The target was a DUF2628 domain-containing protein from Paraburkholderia. Its site was a mostly helical surface, rich in aromatic side chains, with a few basic residues.

Target sequence: MDAITTSEDRYRAVMNSPETRPKWRERFAFFEANGPLTSPKAREAFKALPRGKQRLINMSWLGFFFGPFYFLSLGMWRRAVTLWGIMLASIVIEMLFEATTGIDIPSYVDWGINGGLGVLYAMSVNYSYYLKEIKGDNGWHPFKGLRWR

Starting minibinder, 74 residues: SAKERKEIAAAFFAHLFESSDEEAIKFVRGAAKVDDTDDEEEAREVRNELYDDYPEMKDPLTKFFKLMKELENQ

The two are predicted to dock like this:
Amino acid sequence: MDAITTSEDRYRAVMNSPETRPKWRERFAFFEANGPLTSPKAREAFKALPRGKQRLINMSWLGFFFGPFYFLSLGMWRRAVTLWGIMLASIVIEMLFEATTGIDIPSYVDWGINGGLGVLYAMSVNYSYYLKEIKGDNGWHPFKGLRWR
Amino acid sequence: SAKERKEIAAAFFAHLFESSDEEAIKFVRGAAKVDDTDDEEEAREVRNELYDDYPEMKDPLTKFFKLMKELENQ
């Protein structure tokens, strides 16, 4: 069986499994039929969905609130390490800015950065998990399906 | 509301970074299991188990699940 056939076999197995939860079943069905939201086909199909379904496909509030820990809980440890590294990098950059300039960064800036990272996590997790479970891609790159336009 | 989201995020952030890696994963998996359960009766049982395991987190978890339900209905 070639790689395309293997992915279709994984898709059938996952979609026929009673263990696959309904929210994930809807997400996988969308991505399997339409591809990532970066594609024109997926964007057209996405616009046709009710607003609640749009949120279901586009983001995860569990990803927003739990961040890299949610990626880890889904078995995406490599992507979780990448995201945790990005979070640590933001902290180091703030510390270096304060050390070199003598300016204390206000706490509301910290919350703005963490909120932005939270949105990044929320929008990245759904397609990442689709890639892991259906396409066998459990790599380091968490942003492959991220829509930024 | 943005204020409510910040309060929930702050509580979760504090808990997860104070916890060992294993406890953090367990907490996240517990919360995700509640969200993934469609049957309301089963979901309530899973939620109660989570509250028993993490009683200090009951208030932020309750706010979180209420917020999730409100967002689902929009």

In the starting complex, binder helices 1, 2 and 4 covered target Trp61, Phe65, Phe66 and Phe69, while binder Asp35 and Glu72 formed salt bridges with target Lys23. All structures and binding outcomes here were computed, and none was measured. Each variant carried edits to the binder and was compared with the baseline, the best design up to that point.

## Variant 1: p.Arg5Met

With p.Arg5Met in helix 1, the design was a far better predicted binder. Arginine had only grazed target Phe65, whereas methionine packed against target Trp61, Phe64 and Phe65. Removing a charge from beside these aromatic rings plausibly helped. The edit was kept.

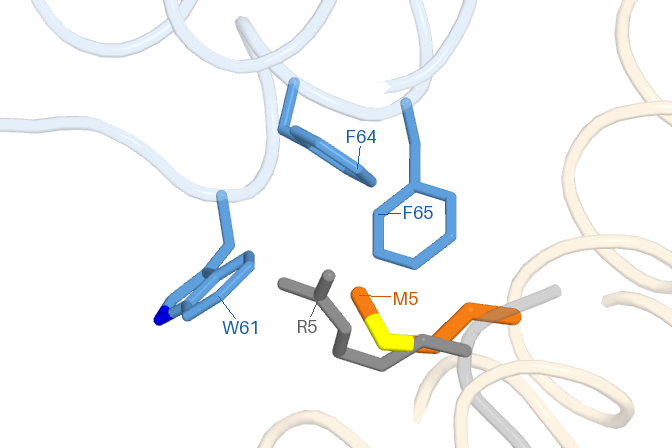
The p.Arg5Met edit, with the old side chain in gray, the new one in orange, and target Trp61, Phe64 and Phe65 in blue. The close-ups each come from a single predicted structure, whose polar contacts are dashed; some don't hold up in repeat predictions, and the text doesn't count them.

## Variant 2: p.Ile25Val

The helix 2 edit p.Ile25Val left the ranking about the same. Both side chains touched target Leu72 and Ser73, suggesting that isoleucine's extra carbon was dispensable. Binder Asp36 gained a salt bridge with target Arg21, without evident benefit. Ile25 stayed.

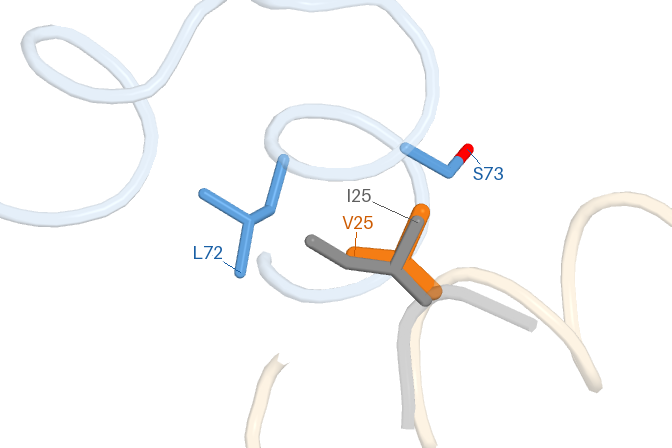
The p.Ile25Val edit beside target Leu72 and Ser73.

## Variant 3: p.Phe13His

The modelled interaction got stronger with p.Phe13His in helix 1. The smaller, more polar histidine ring lay against target Phe69 just as phenylalanine had, so the contacts did not explain the gain. This became the baseline.

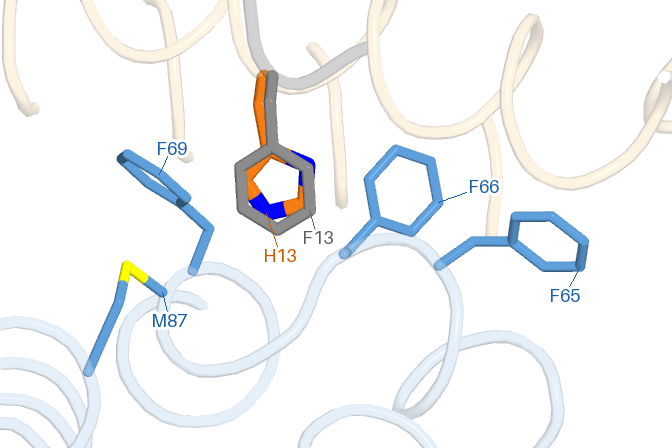
The p.Phe13His edit with target Phe65, Phe66, Phe69 and Met87.

## Variant 4: p.Val28Ile

In helix 2, p.Val28Ile was predicted to destabilize the complex. Valine sat against target Phe66, Tyr70 and Ser73. Isoleucine also reached target Phe69, but binder His13 lost contact with that ring, and binder Phe64 with target Phe66. The added bulk may have crowded a close fit. Val28 was retained.

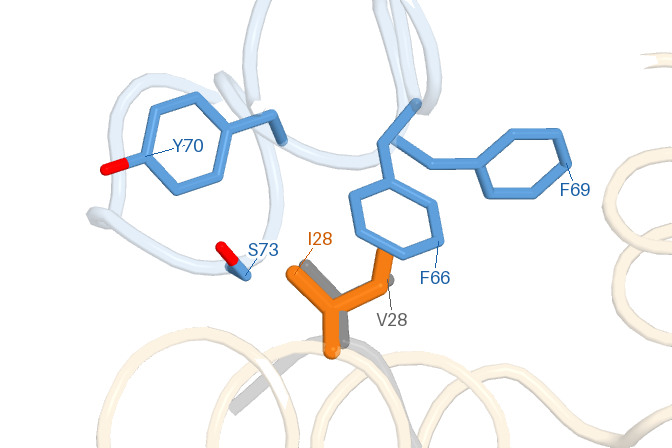
The p.Val28Ile edit among target Phe66, Phe69, Tyr70 and Ser73.

## Variant 5: p.Ala2Gly

The variant carrying p.Ala2Gly ranked higher. Neither residue, at the start of helix 1, made a lasting contact with the target, and binder His13 lost its packing against target Phe69. Nothing in these contacts accounted for the improvement. Gly2 was carried forward.

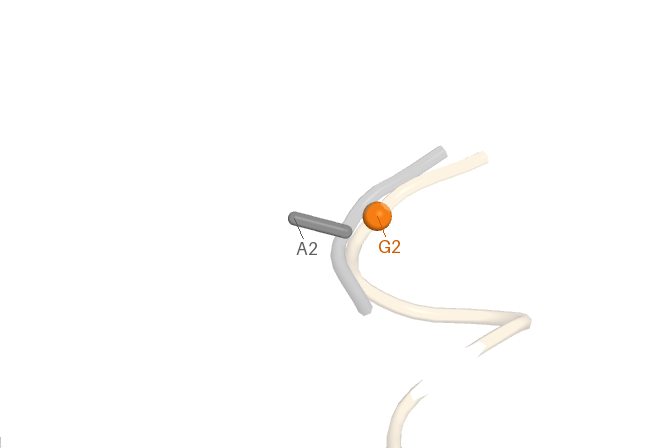
The p.Ala2Gly edit, with no target residue near enough to draw.

## Variant 6: p.Met5Ser

Predicted binding was essentially unchanged by p.Met5Ser. Serine kept target Phe65 but gave up Trp61 and Phe64; elsewhere, binder His13 regained target Phe69 and binder Lys33 met target Arg21. Since a small polar residue did about as well, the earlier gain at position 5 probably owed more to losing arginine than to methionine's packing. Met5 remained.

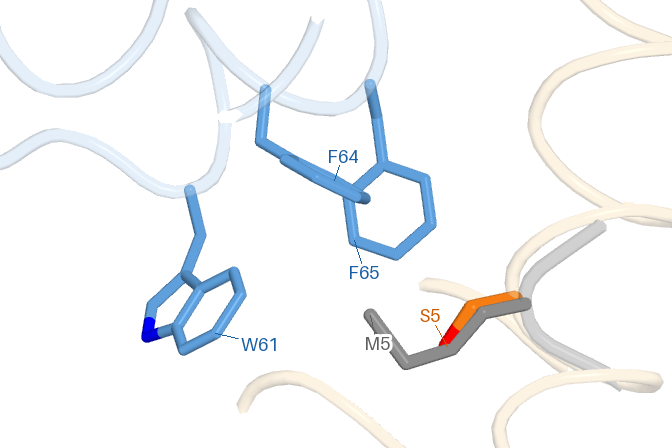
The p.Met5Ser edit next to target Trp61, Phe64 and Phe65.

## Variant 7: p.Val28His

The p.Val28His edit gave a far poorer predicted binder and was dropped. The complex could not be modelled reliably, leaving histidine's contacts unknown. As with isoleucine, the space valine filled among target Phe66, Tyr70 and Ser73 may have been too small, and burying a polar ring could have added a further cost.

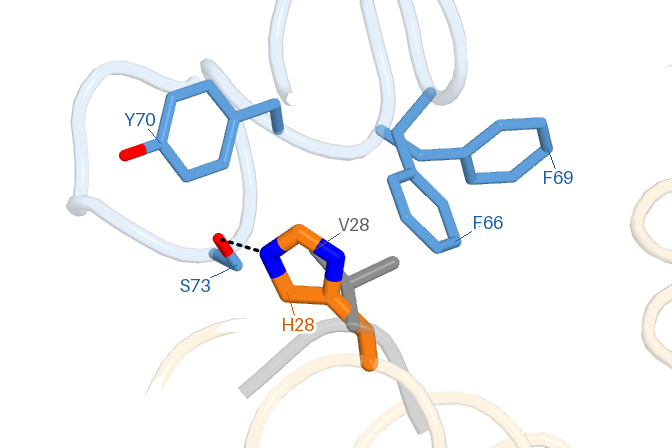
The p.Val28His edit with target Phe66, Phe69, Tyr70 and Ser73.

## Variant 8: p.Phe12Leu

With p.Phe12Leu in helix 1, the design ranked about level with the baseline. Phenylalanine had touched target Phe65 and Phe66, and leucine kept only Phe66. Binder Met68 and Leu71 picked up target Phe65, perhaps compensating, and Met68 also reached target Leu62. The baseline kept Phe12.

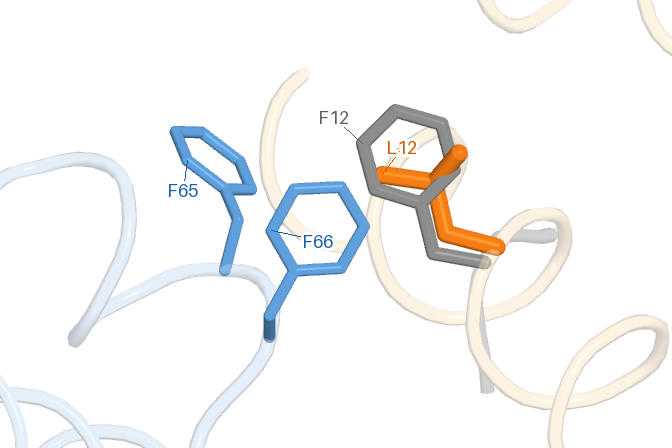
The p.Phe12Leu edit beside target Phe65 and Phe66.

## Variant 9: p.Asp21Leu

The helix 2 edit p.Asp21Leu was predicted to stabilize the complex. Aspartate had no consistent partner, whereas leucine rested against target Leu72, a nonpolar neighbor likely to suit it better than a carboxylate. Binder Ala9 also gained target Phe65, while binder Phe64 lost target Phe66. Leu21 joined the baseline.

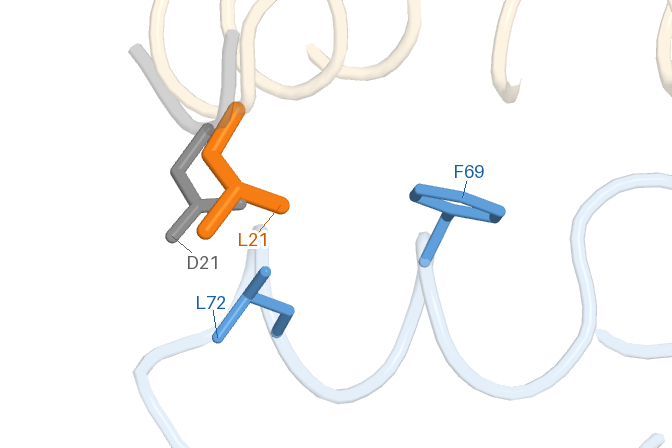
The p.Asp21Leu edit near target Phe69 and Leu72.

## Variant 10: p.Lys6Leu

The modelled interaction held steady with p.Lys6Leu in helix 1. Leucine preserved lysine's packing against target Trp111 and added Gly115. Target Phe66 exchanged binder Leu16 for binder His13 and Phe64, and His13 also met target Phe69. This reshuffling brought no clear advantage, and the edit was not adopted here.

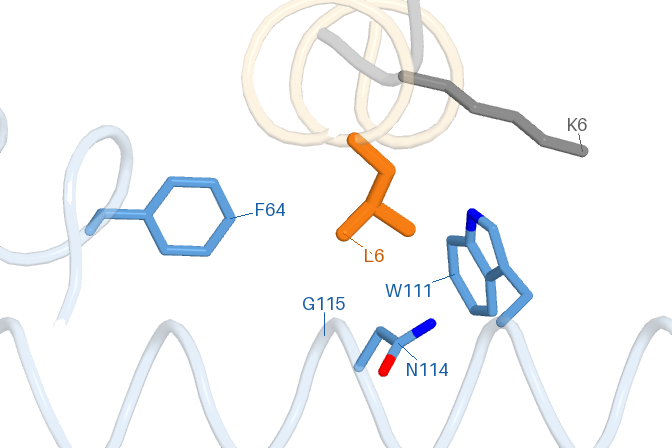
The p.Lys6Leu edit with target Phe64, Trp111, Asn114 and Gly115.

## Variant 11: p.Phe64Met

In helix 4, p.Phe64Met made little difference to the ranking. Phenylalanine had contacted target Leu62 and Phe65; methionine contacted Phe65 and Phe66. Binder Lys6 gained a hydrogen bond to the backbone of target Trp111, but binder Leu16 and Leu67 lost target Phe66 and Phe65, respectively. Gains and losses may have cancelled. The baseline stood.

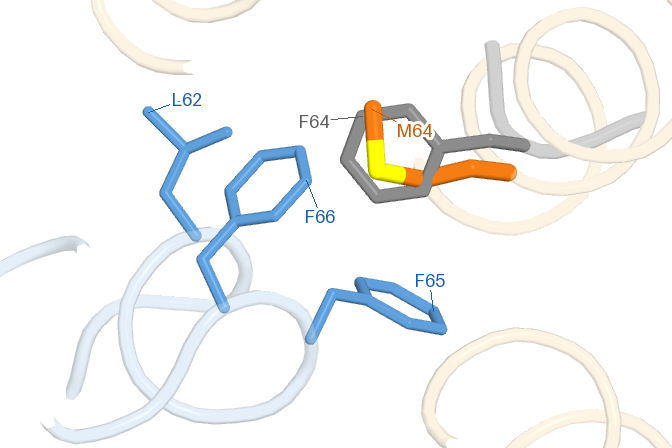
The binder's p.Phe64Met edit beside target Leu62, Phe65 and Phe66.

## Variant 12: p.Val28Ile and p.Arg44Glu

Together, p.Val28Ile and p.Arg44Glu ranked lower. Isoleucine again added target Phe69 to valine's contacts, while position 44 in helix 3 had no persistent target contact with either charge. The result fitted crowding at position 28, although an effect of the charge reversal could not be excluded. Neither edit was kept.

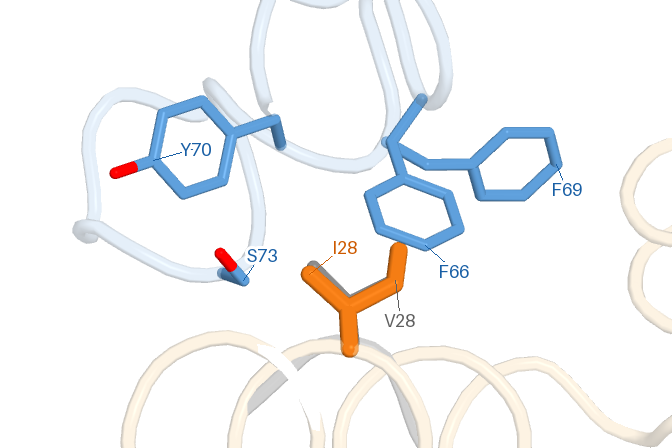
The p.Val28Ile edit of this pair among target Phe66, Phe69, Tyr70 and Ser73.

## Variant 13: p.Ile8Val

The helix 1 edit p.Ile8Val produced a comparable predicted binder. Valine still reached target Phe65, so the shorter branched side chain seemed sufficient. Binder Phe64 regained target Phe66 as binder Leu67 lost target Phe65. Ile8 was left in place.

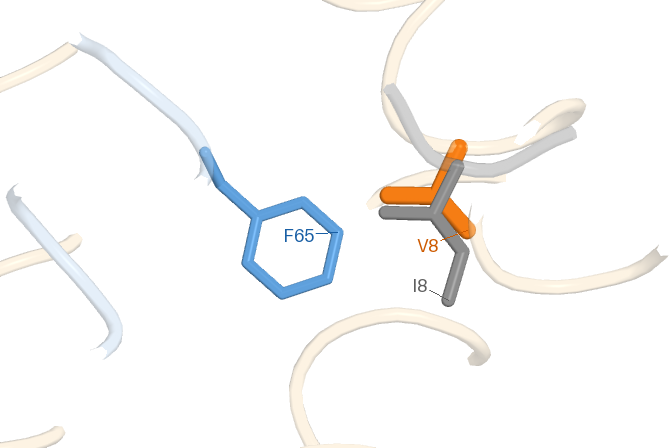
The p.Ile8Val edit next to target Phe65.

## Variant 14: p.Asp38Leu

In the loop after helix 2, p.Asp38Leu was predicted to leave the complex about as stable. Aspartate and leucine both leaned on target Pro22, suggesting little preference for charged or nonpolar character there. Binder Phe64 again picked up target Phe66. Asp38 stayed.

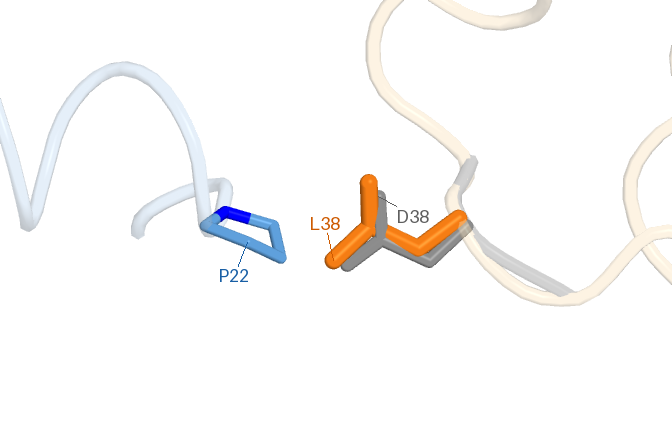
The p.Asp38Leu edit beside target Pro22.

## Variant 15: p.Lys6Leu and p.Phe64Met

Combining p.Lys6Leu and p.Phe64Met made the modelled interaction stronger. Leu6 spread across target Trp111, Asn114 and Gly115, where lysine had touched only Trp111. Met64 kept target Phe65 and traded Leu62 for Phe66. Binder Glu7 gained target Trp111 and binder His13 gained target Phe66 and Phe69, while binder Leu16, Ile25 and Leu67 lost some packing. Neither edit had helped alone on this baseline, so the benefit apparently depended on the pair, perhaps through joint repacking of helices 1 and 4. Both were kept.

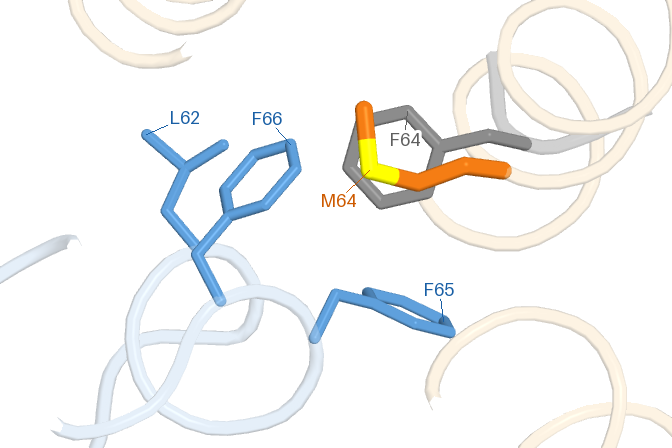
The p.Phe64Met edit of this pair with target Leu62, Phe65 and Phe66.

## Variant 16: p.Thr37Trp

The loop edit p.Thr37Trp ranked far lower and was discarded. Threonine had only brushed target Arg21, and with tryptophan no dependable binding arrangement emerged. The bulky indole may have disturbed the loop or its approach to the target, but there were no contacts to confirm this.

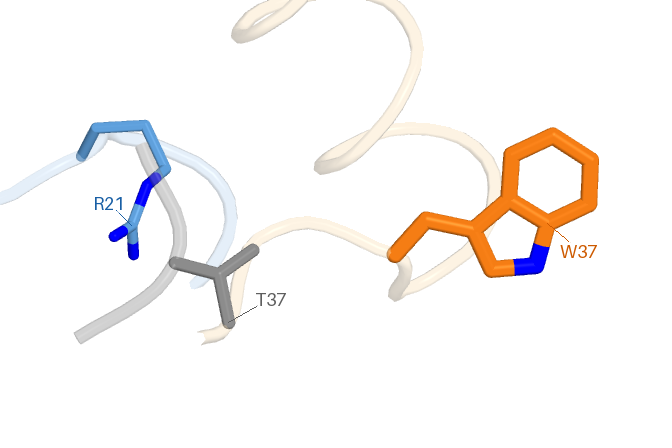
The p.Thr37Trp variant laid onto the baseline's pose, near target Arg21.

## The resulting design

Variant 15 was the best overall and a far better predicted binder than the start. It carried p.Ala2Gly, p.Arg5Met, p.Lys6Leu, p.Phe13His, p.Asp21Leu and p.Phe64Met.

Final sequence: SGKEMLEIAAAFHAHLFESSLEEAIKFVRGAAKVDDTDDEEEAREVRNELYDDYPEMKDPLTKMFKLMKELENQ

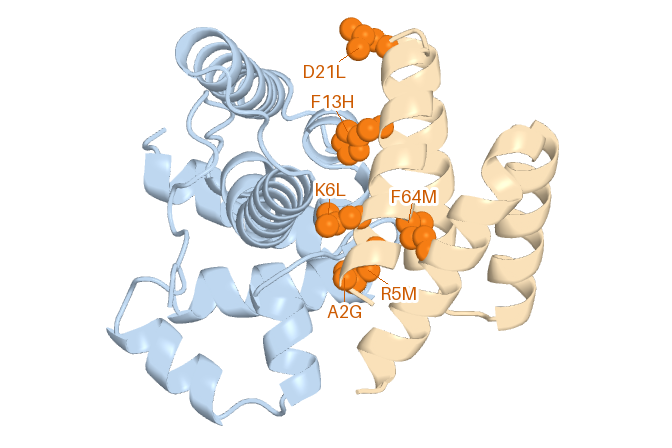
The whole final complex, with the target in pale blue, the binder in pale orange, and side chains that differ from the start as orange spheres.

The predictions favored a largely nonpolar binder face over target Phe65, Phe66 and Phe69, supplied by Ile8, Phe12, Leu16, Phe17, Ala24, Phe27, Val28, Ala31 and Met64, with binder Met68 and Leu71 covering target Trp61. Binder Asp35 and Glu72 retained their salt bridges to target Lys23, and binder Arg29 its hydrogen bond to the backbone of target Ser73, although no edit tested these.

Within the binder, the predictions preferred an uncharged residue at position 5, leucine at 6 paired with methionine at 64, and leucine over aspartate at 21, though its contact with target Leu72 did not persist in the final model. Gly2 and His13 were favored for unclear reasons, and somewhat smaller nonpolar residues were tolerated at 8, 12 and 25. The predictions argued against arginine at 5, tryptophan at 37, and side chains larger than valine at 28.